The binder covers a mostly helical surface of a DUF86 domain-containing protein from Ferrovibrio sp., where aromatic side chains lie among polar and charged ones. It is a minibinder of 81 residues, and its second and third helices face this target. Every structure and binding effect described here is a computed prediction, not a measurement.

Target sequence: MPNTRFWLQSILENISHIRSFMAGMDRESFQRDSKTVFAIKAVLMEISEASRHLPREMIERHPDLLWKEIRGLRNVFAHEYFRIDLDQVWKTIKIRVGPLETAIQAELDRLDNE

Starting binder, the first lead: NKKKKIKKELKKLKKEIKKVVKEIKKKVKNKDDKKLFEARLILIKSRIKKIKYADEEDQLKFILKILEDHYKEMKKFKKEI

## Variant 1

Q: What does Glu23→Lys do in the binder's first helix?

A: The predicted effect is neutral. Neither side chain keeps up a contact with the target, which probably explains why reversing the charge matters so little. The starting design remains the current lead.

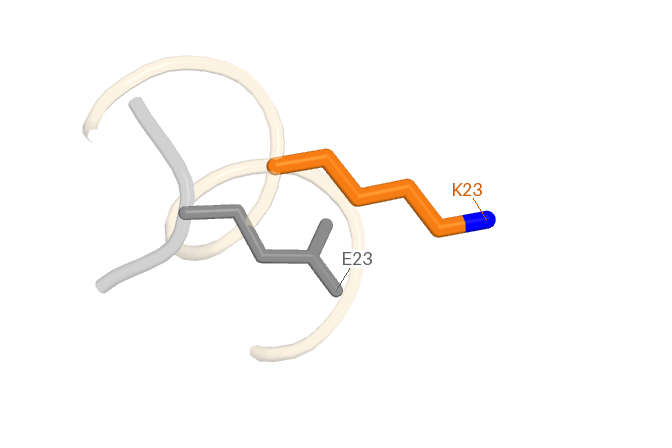
Glu23→Lys, with the old side chain in gray and the new in orange; target residues, blue in close-ups, are too distant to appear here. Each close-up shows one of several predicted models, with close polar atoms joined by dashes; some don't hold up in repeat predictions, and the text doesn't count them.

## Variant 2

Q: How does Gln59→Pro/Tyr71→Lys fare in the third helix?

A: It comes out far behind in the prediction. In the current lead, Gln59 hydrogen-bonds to target Asn3 and rests against target Phe6 and Trp7, while Tyr71 has no lasting contact. The variant cannot be placed reliably on the target. Proline lacks glutamine's amide and can strain a helix, a plausible cause, though this pair does not separate the two edits.

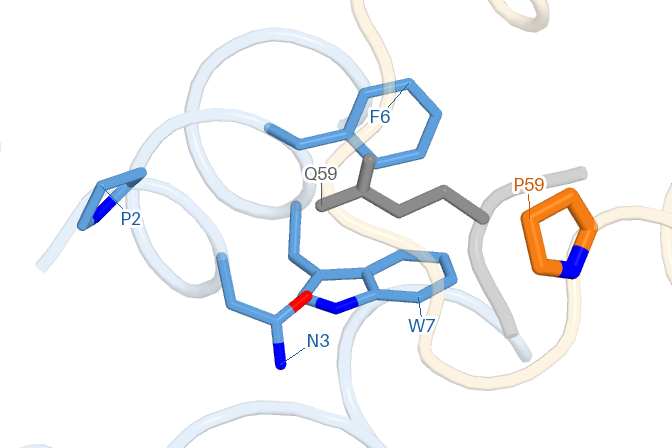
Gln59→Pro, overlaid on the earlier design's pose, with target Pro2, Asn3, Phe6 and Trp7.

## Variant 3

Q: What follows from Lys4→Asp, near the start of the first helix?

A: The variant finishes level with the current lead in the prediction and is not kept. Binder position 4 has no stable partner on the target with either charge.

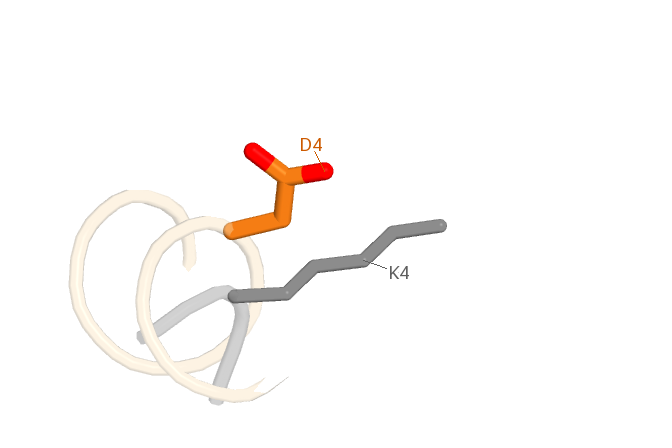
Lys4→Asp, with no target residue near enough to draw.

## Variant 4

Q: What happens with Phe62→Gln/Ile66→Val, a turn apart on the third helix?

A: The modelled interface deteriorates. Binder Phe62 lies against target Phe6, Trp7, Glu46 and Glu49, and binder Ile66 also meets that Glu46. The variant's position is too uncertain to yield new contacts. Trading an aromatic ring for a polar amide while shortening its neighbor likely removes useful packing, but each edit's share is unknown.

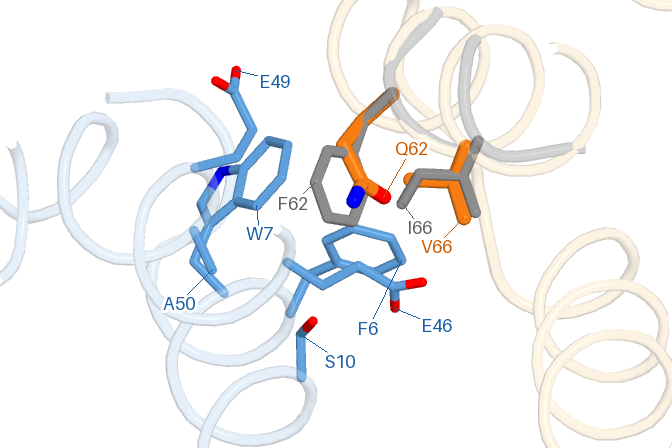
Phe62→Gln/Ile66→Val beside target Phe6, Trp7, Glu46 and Glu49.

## Variant 5

Q: What about Ala54→Leu/Glu56→Lys, in the loop between the second and third helices?

A: The result is a large predicted loss. Beforehand, Ala54 only grazes target Phe6, and Glu56 only grazes target Asn3; afterward, no dependable arrangement of the complex emerges. Added bulk or the reversed charge might disturb the loop, but such light contacts do not explain the size of the effect.

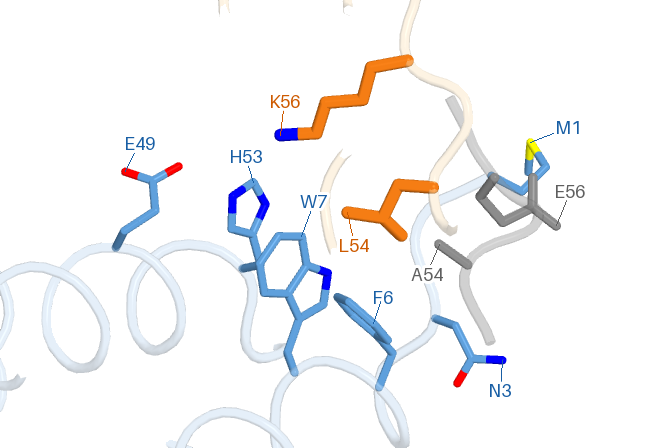
Ala54→Leu/Glu56→Lys near target Asn3, Phe6, Trp7 and His53.

## Variant 6

Q: How does Asp32→Trp/Ala39→Val, on the second helix, compare with the current lead?

A: There is no clear predicted gain or loss, so the current lead stands. Trp32 keeps the aspartate's contact with target Lys35 and adds target Ser34. Binder position 39 exchanges target Phe21 for target Ala39. Elsewhere, the binder's own Lys35 meets target Lys35, while binder Leu43 loses target Val43. These changes may simply cancel.

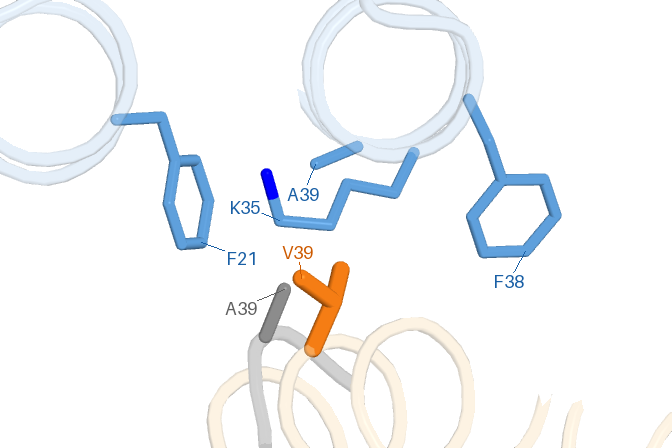
Binder Ala39→Val among target Phe21, Lys35, Phe38 and Ala39.

## Variant 7

Q: What is the effect of Ser46→Lys, further along the second helix?

A: The predicted effect is strongly negative. The small serine hydrogen-bonds to target His17, and with lysine in its place the binder has no convincing position on the target. A long, charged side chain probably cannot reproduce that close polar pairing and may not fit the space.

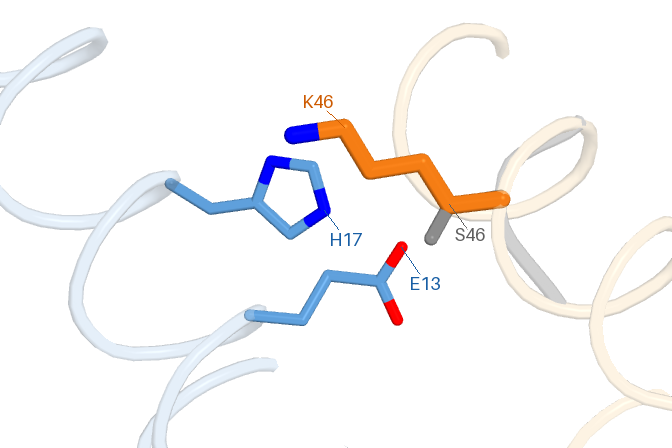
Ser46→Lys, superimposed on the earlier design's pose, with target Glu13 and His17.

## Variant 8

Q: Where does Ala39→Leu/Lys49→Arg, also on the second helix, leave the design?

A: It comes out ahead in the prediction and becomes the current lead, with both edits carried forward. Where alanine reaches only target Phe21, leucine spans target Phe21, Lys35 and Ala39. Binder Lys35 also gains a salt bridge to target Asp33, although binder Lys50 stops packing against target Ser10.

Binder position 49 has no persistent contact before or after. The likelier contributor is therefore leucine, filling nonpolar space that alanine leaves open, but the edits are not tested apart.

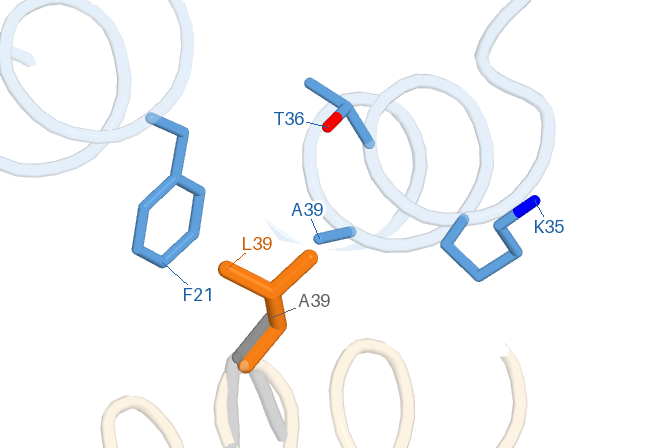
Binder Ala39→Leu with target Phe21, Lys35, Thr36 and Ala39.

## Variant 9

Q: What comes of Glu56→Lys/Glu73→Ser, in the loop and the third helix?

A: This pair brings a predicted loss and is dropped. In the current lead Glu56 sits against target Asn3, which lysine only brushes. Ser73 makes a faint contact with target Phe38, where glutamate has no steady one. Both variants containing Lys56 have fallen behind, which casts suspicion on it, though each carries a second edit.

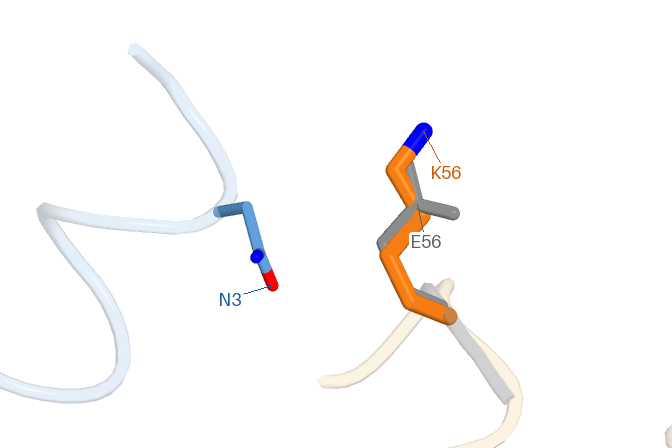
Glu56→Lys next to target Asn3.

## Variant 10

Q: What does Leu36→Met change on the second helix?

A: The modelled interface improves, and Met36 joins the current lead. Methionine retains leucine's contact with target Lys35 and also reaches target Phe38. Its longer, flexible, sulfur-containing side chain is well suited to lying against an aromatic ring, which may explain the gain from this single edit. Further along, binder Lys50 acquires a hydrogen bond to target Ser10.

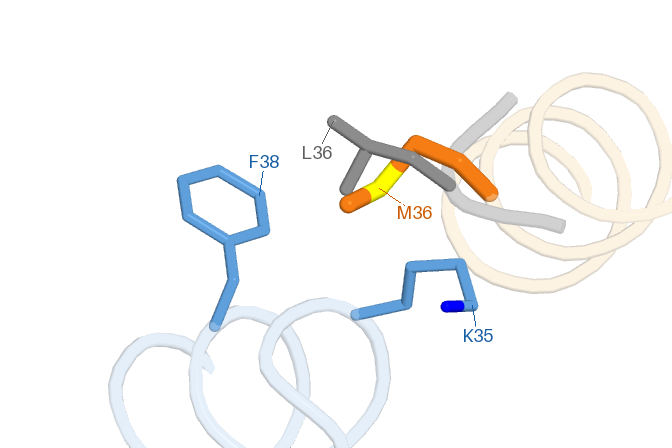
Leu36→Met with target Lys35 and Phe38.

## Variant 11

Q: How does Gln59→Pro behave on its own?

A: It causes a large predicted loss. Proline still lies against target Asn3, Phe6 and Trp7, but glutamine's hydrogen bond to the backbone of that Asn3 is gone. New packing of binder Lys50 against target Ser10 and binder Glu56 against target Asn3 does not compensate. The missing bond, strain in the third helix, or both could be responsible, and this edit may suffice to explain variant 2.

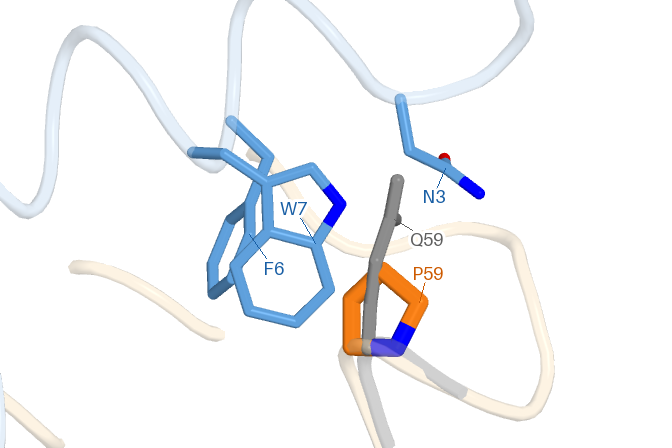
Gln59→Pro facing target Asn3, Phe6 and Trp7.

## Variant 12

Q: And Gln59→Lys/Ile66→Leu, on the same helix?

A: The variant lands far behind the current lead in the prediction. Lys59 still meets target Phe6 and Trp7 and hydrogen-bonds to target Asn3, though no longer to its backbone. Leu66, like isoleucine, touches target Glu46. Binder Arg47 gains a hydrogen bond to the backbone of target Ala42, while binder Lys50 loses its bond to target Ser10. Glutamine's particular geometry or lack of charge may matter, but Leu66 could share the blame.

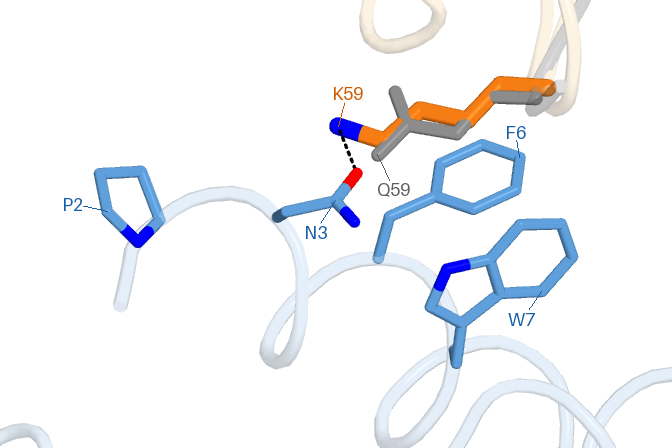
Gln59→Lys with target Pro2, Asn3, Phe6 and Trp7.

## Variant 13

Q: What happens when Leu39→Ile moves a side-chain branch on the second helix?

A: The predicted effect is roughly neutral, and leucine stays. Isoleucine covers the same target residues: Phe21, Lys35 and Ala39. Binder Asp32 loses target Lys35, binder Leu43 loses target Val43, and the salt bridge from binder Lys35 to target Asp33 disappears, which suggests that these contacts are not decisive.

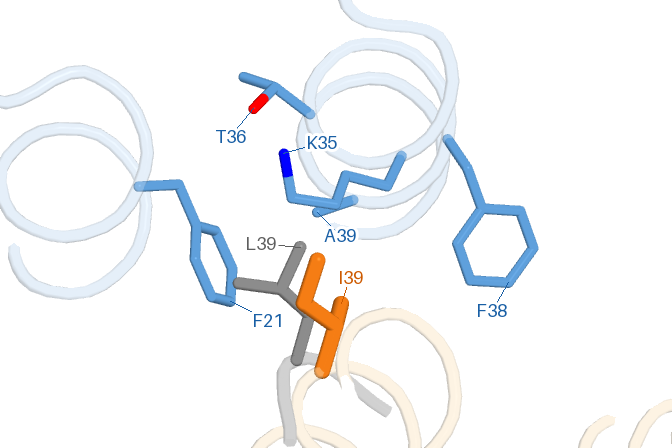
Leu39→Ile among target Phe21, Lys35, Thr36, Phe38 and Ala39.

## Variant 14

Q: How does Ser46→Leu/Asp58→Phe, spanning the second and third helices, turn out?

A: The modelled interface deteriorates sharply, with no trustworthy placement of the binder. Leucine cannot make serine's hydrogen bond to target His17, and phenylalanine puts a large ring where Asp58 only skims target Trp7 and His53. Either could hurt, but the result agrees with variant 7 in suggesting that binder position 46 needs a small, polar side chain.

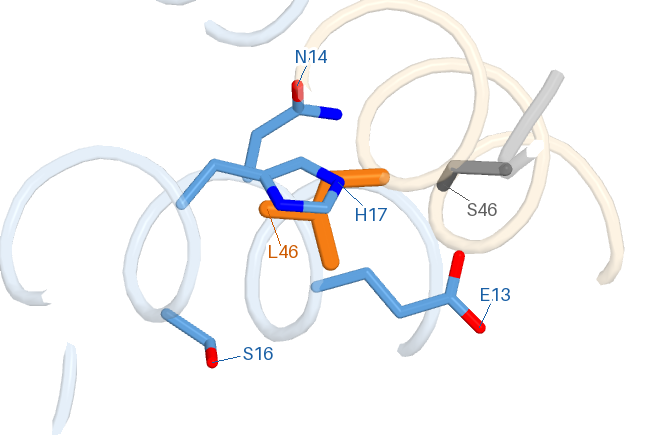
Ser46→Leu, laid over the earlier design's pose, with target Glu13, Asn14, Ser16 and His17.

## Variant 15

Q: What does Asp58→Pro/Gln59→Pro do early in the third helix?

A: The predicted loss is large. Pro58 grazes target Asn3 and Trp7, where aspartate grazes target Trp7 and His53. Pro59 repeats the pattern of variant 11: packing survives and binder Lys50 and Glu56 pick up the same contacts, but the bond to the backbone of target Asn3 is missing. Since Pro59 alone is so costly, little can be concluded about Pro58.

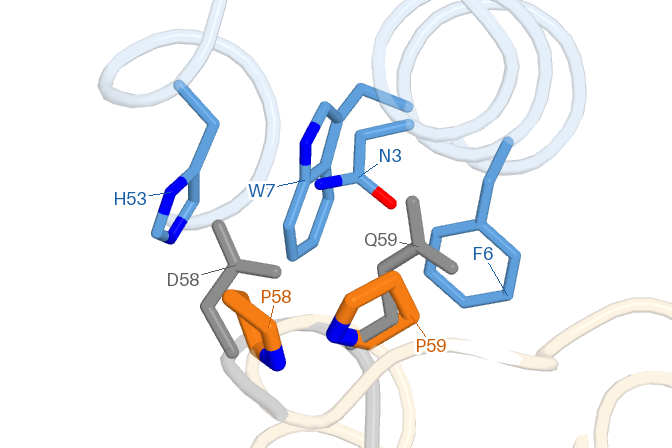
Asp58→Pro/Gln59→Pro with target Asn3, Phe6, Trp7 and His53.

## Variant 16

Q: What results from shortening a loop side chain with Glu56→Asp?

A: The modelled interface is about as good as before, and the edit is not adopted. Aspartate hydrogen-bonds to target Asn3, whereas Glu56 has no stable contact in the current lead. An extra hydrogen bond need not be a gain, perhaps because both partners could bond to water instead.

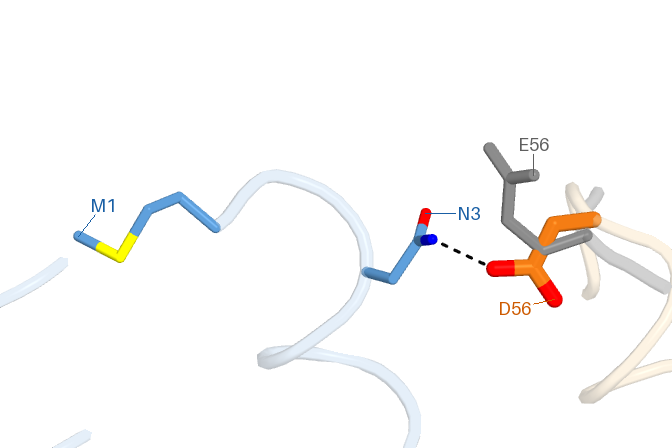
Glu56→Asp near target Met1 and Asn3.

## Variant 17

Q: How does Lys3→Leu/Asp58→Pro, in the first and third helices, compare?

A: It comes out far behind in the prediction. Binder position 3 has no regular contact either way. Pro58 keeps aspartate's light touch on target Trp7 but not on target His53, and binder Lys50 now leans against target Ser10 without a hydrogen bond. These small shifts hardly explain the result. Proline may alter the start of the helix, though an effect of Leu3 cannot be excluded.

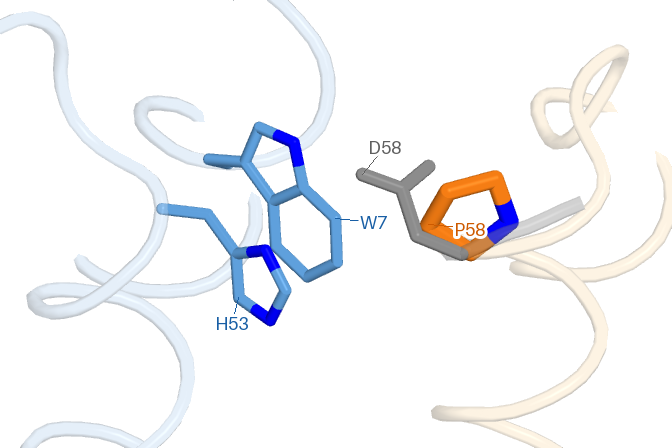
Asp58→Pro beside target Trp7 and His53.

## The resulting design

The best design is variant 10, which carries Leu36→Met/Ala39→Leu/Lys49→Arg. It comes out far ahead of the start in the prediction, and its interface is modelled with moderate confidence.

Final binder: NKKKKIKKELKKLKKEIKKVVKEIKKKVKNKDDKKMFELRLILIKSRIRKIKYADEEDQLKFILKILEDHYKEMKKFKKEI

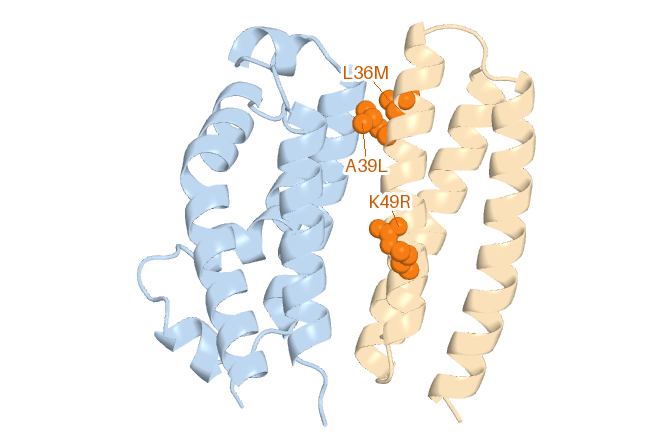
The whole final complex, with the target in pale blue, the binder in pale orange and the side chains that differ from the start as orange spheres.

Q: What does this target want from a binder?

A: The predictions favor hydrophobic side chains on the second helix that are long enough to reach the patch around target Phe21, Phe38 and Ala39. Methionine at binder position 36 is the one gain traced to a single edit. At position 39, leucine accompanies a gain and isoleucine serves about equally well.

In the middle of the site, they favor polar partners: a small serine at binder position 46 for target His17, with the positive Arg47 and Lys50 facing target Glu46 and Glu13. Those salt bridges appear in the model but are not tested by any edit. On the third helix, the predictions favor glutamine at 59, bonded to the backbone of target Asn3, along with aromatic Phe62 against target Phe6 and Trp7 and nonpolar Ile66 against target Glu46, though positions 62 and 66 are only ever edited in combination.

The predictions argue most directly against proline at binder position 59 and lysine at 46. Paired edits also advise caution with leucine at 46 or 54, lysine at 56 or 59, and proline or phenylalanine at 58. Reversing the charge at position 4 or 23, away from the target, offers no predicted benefit.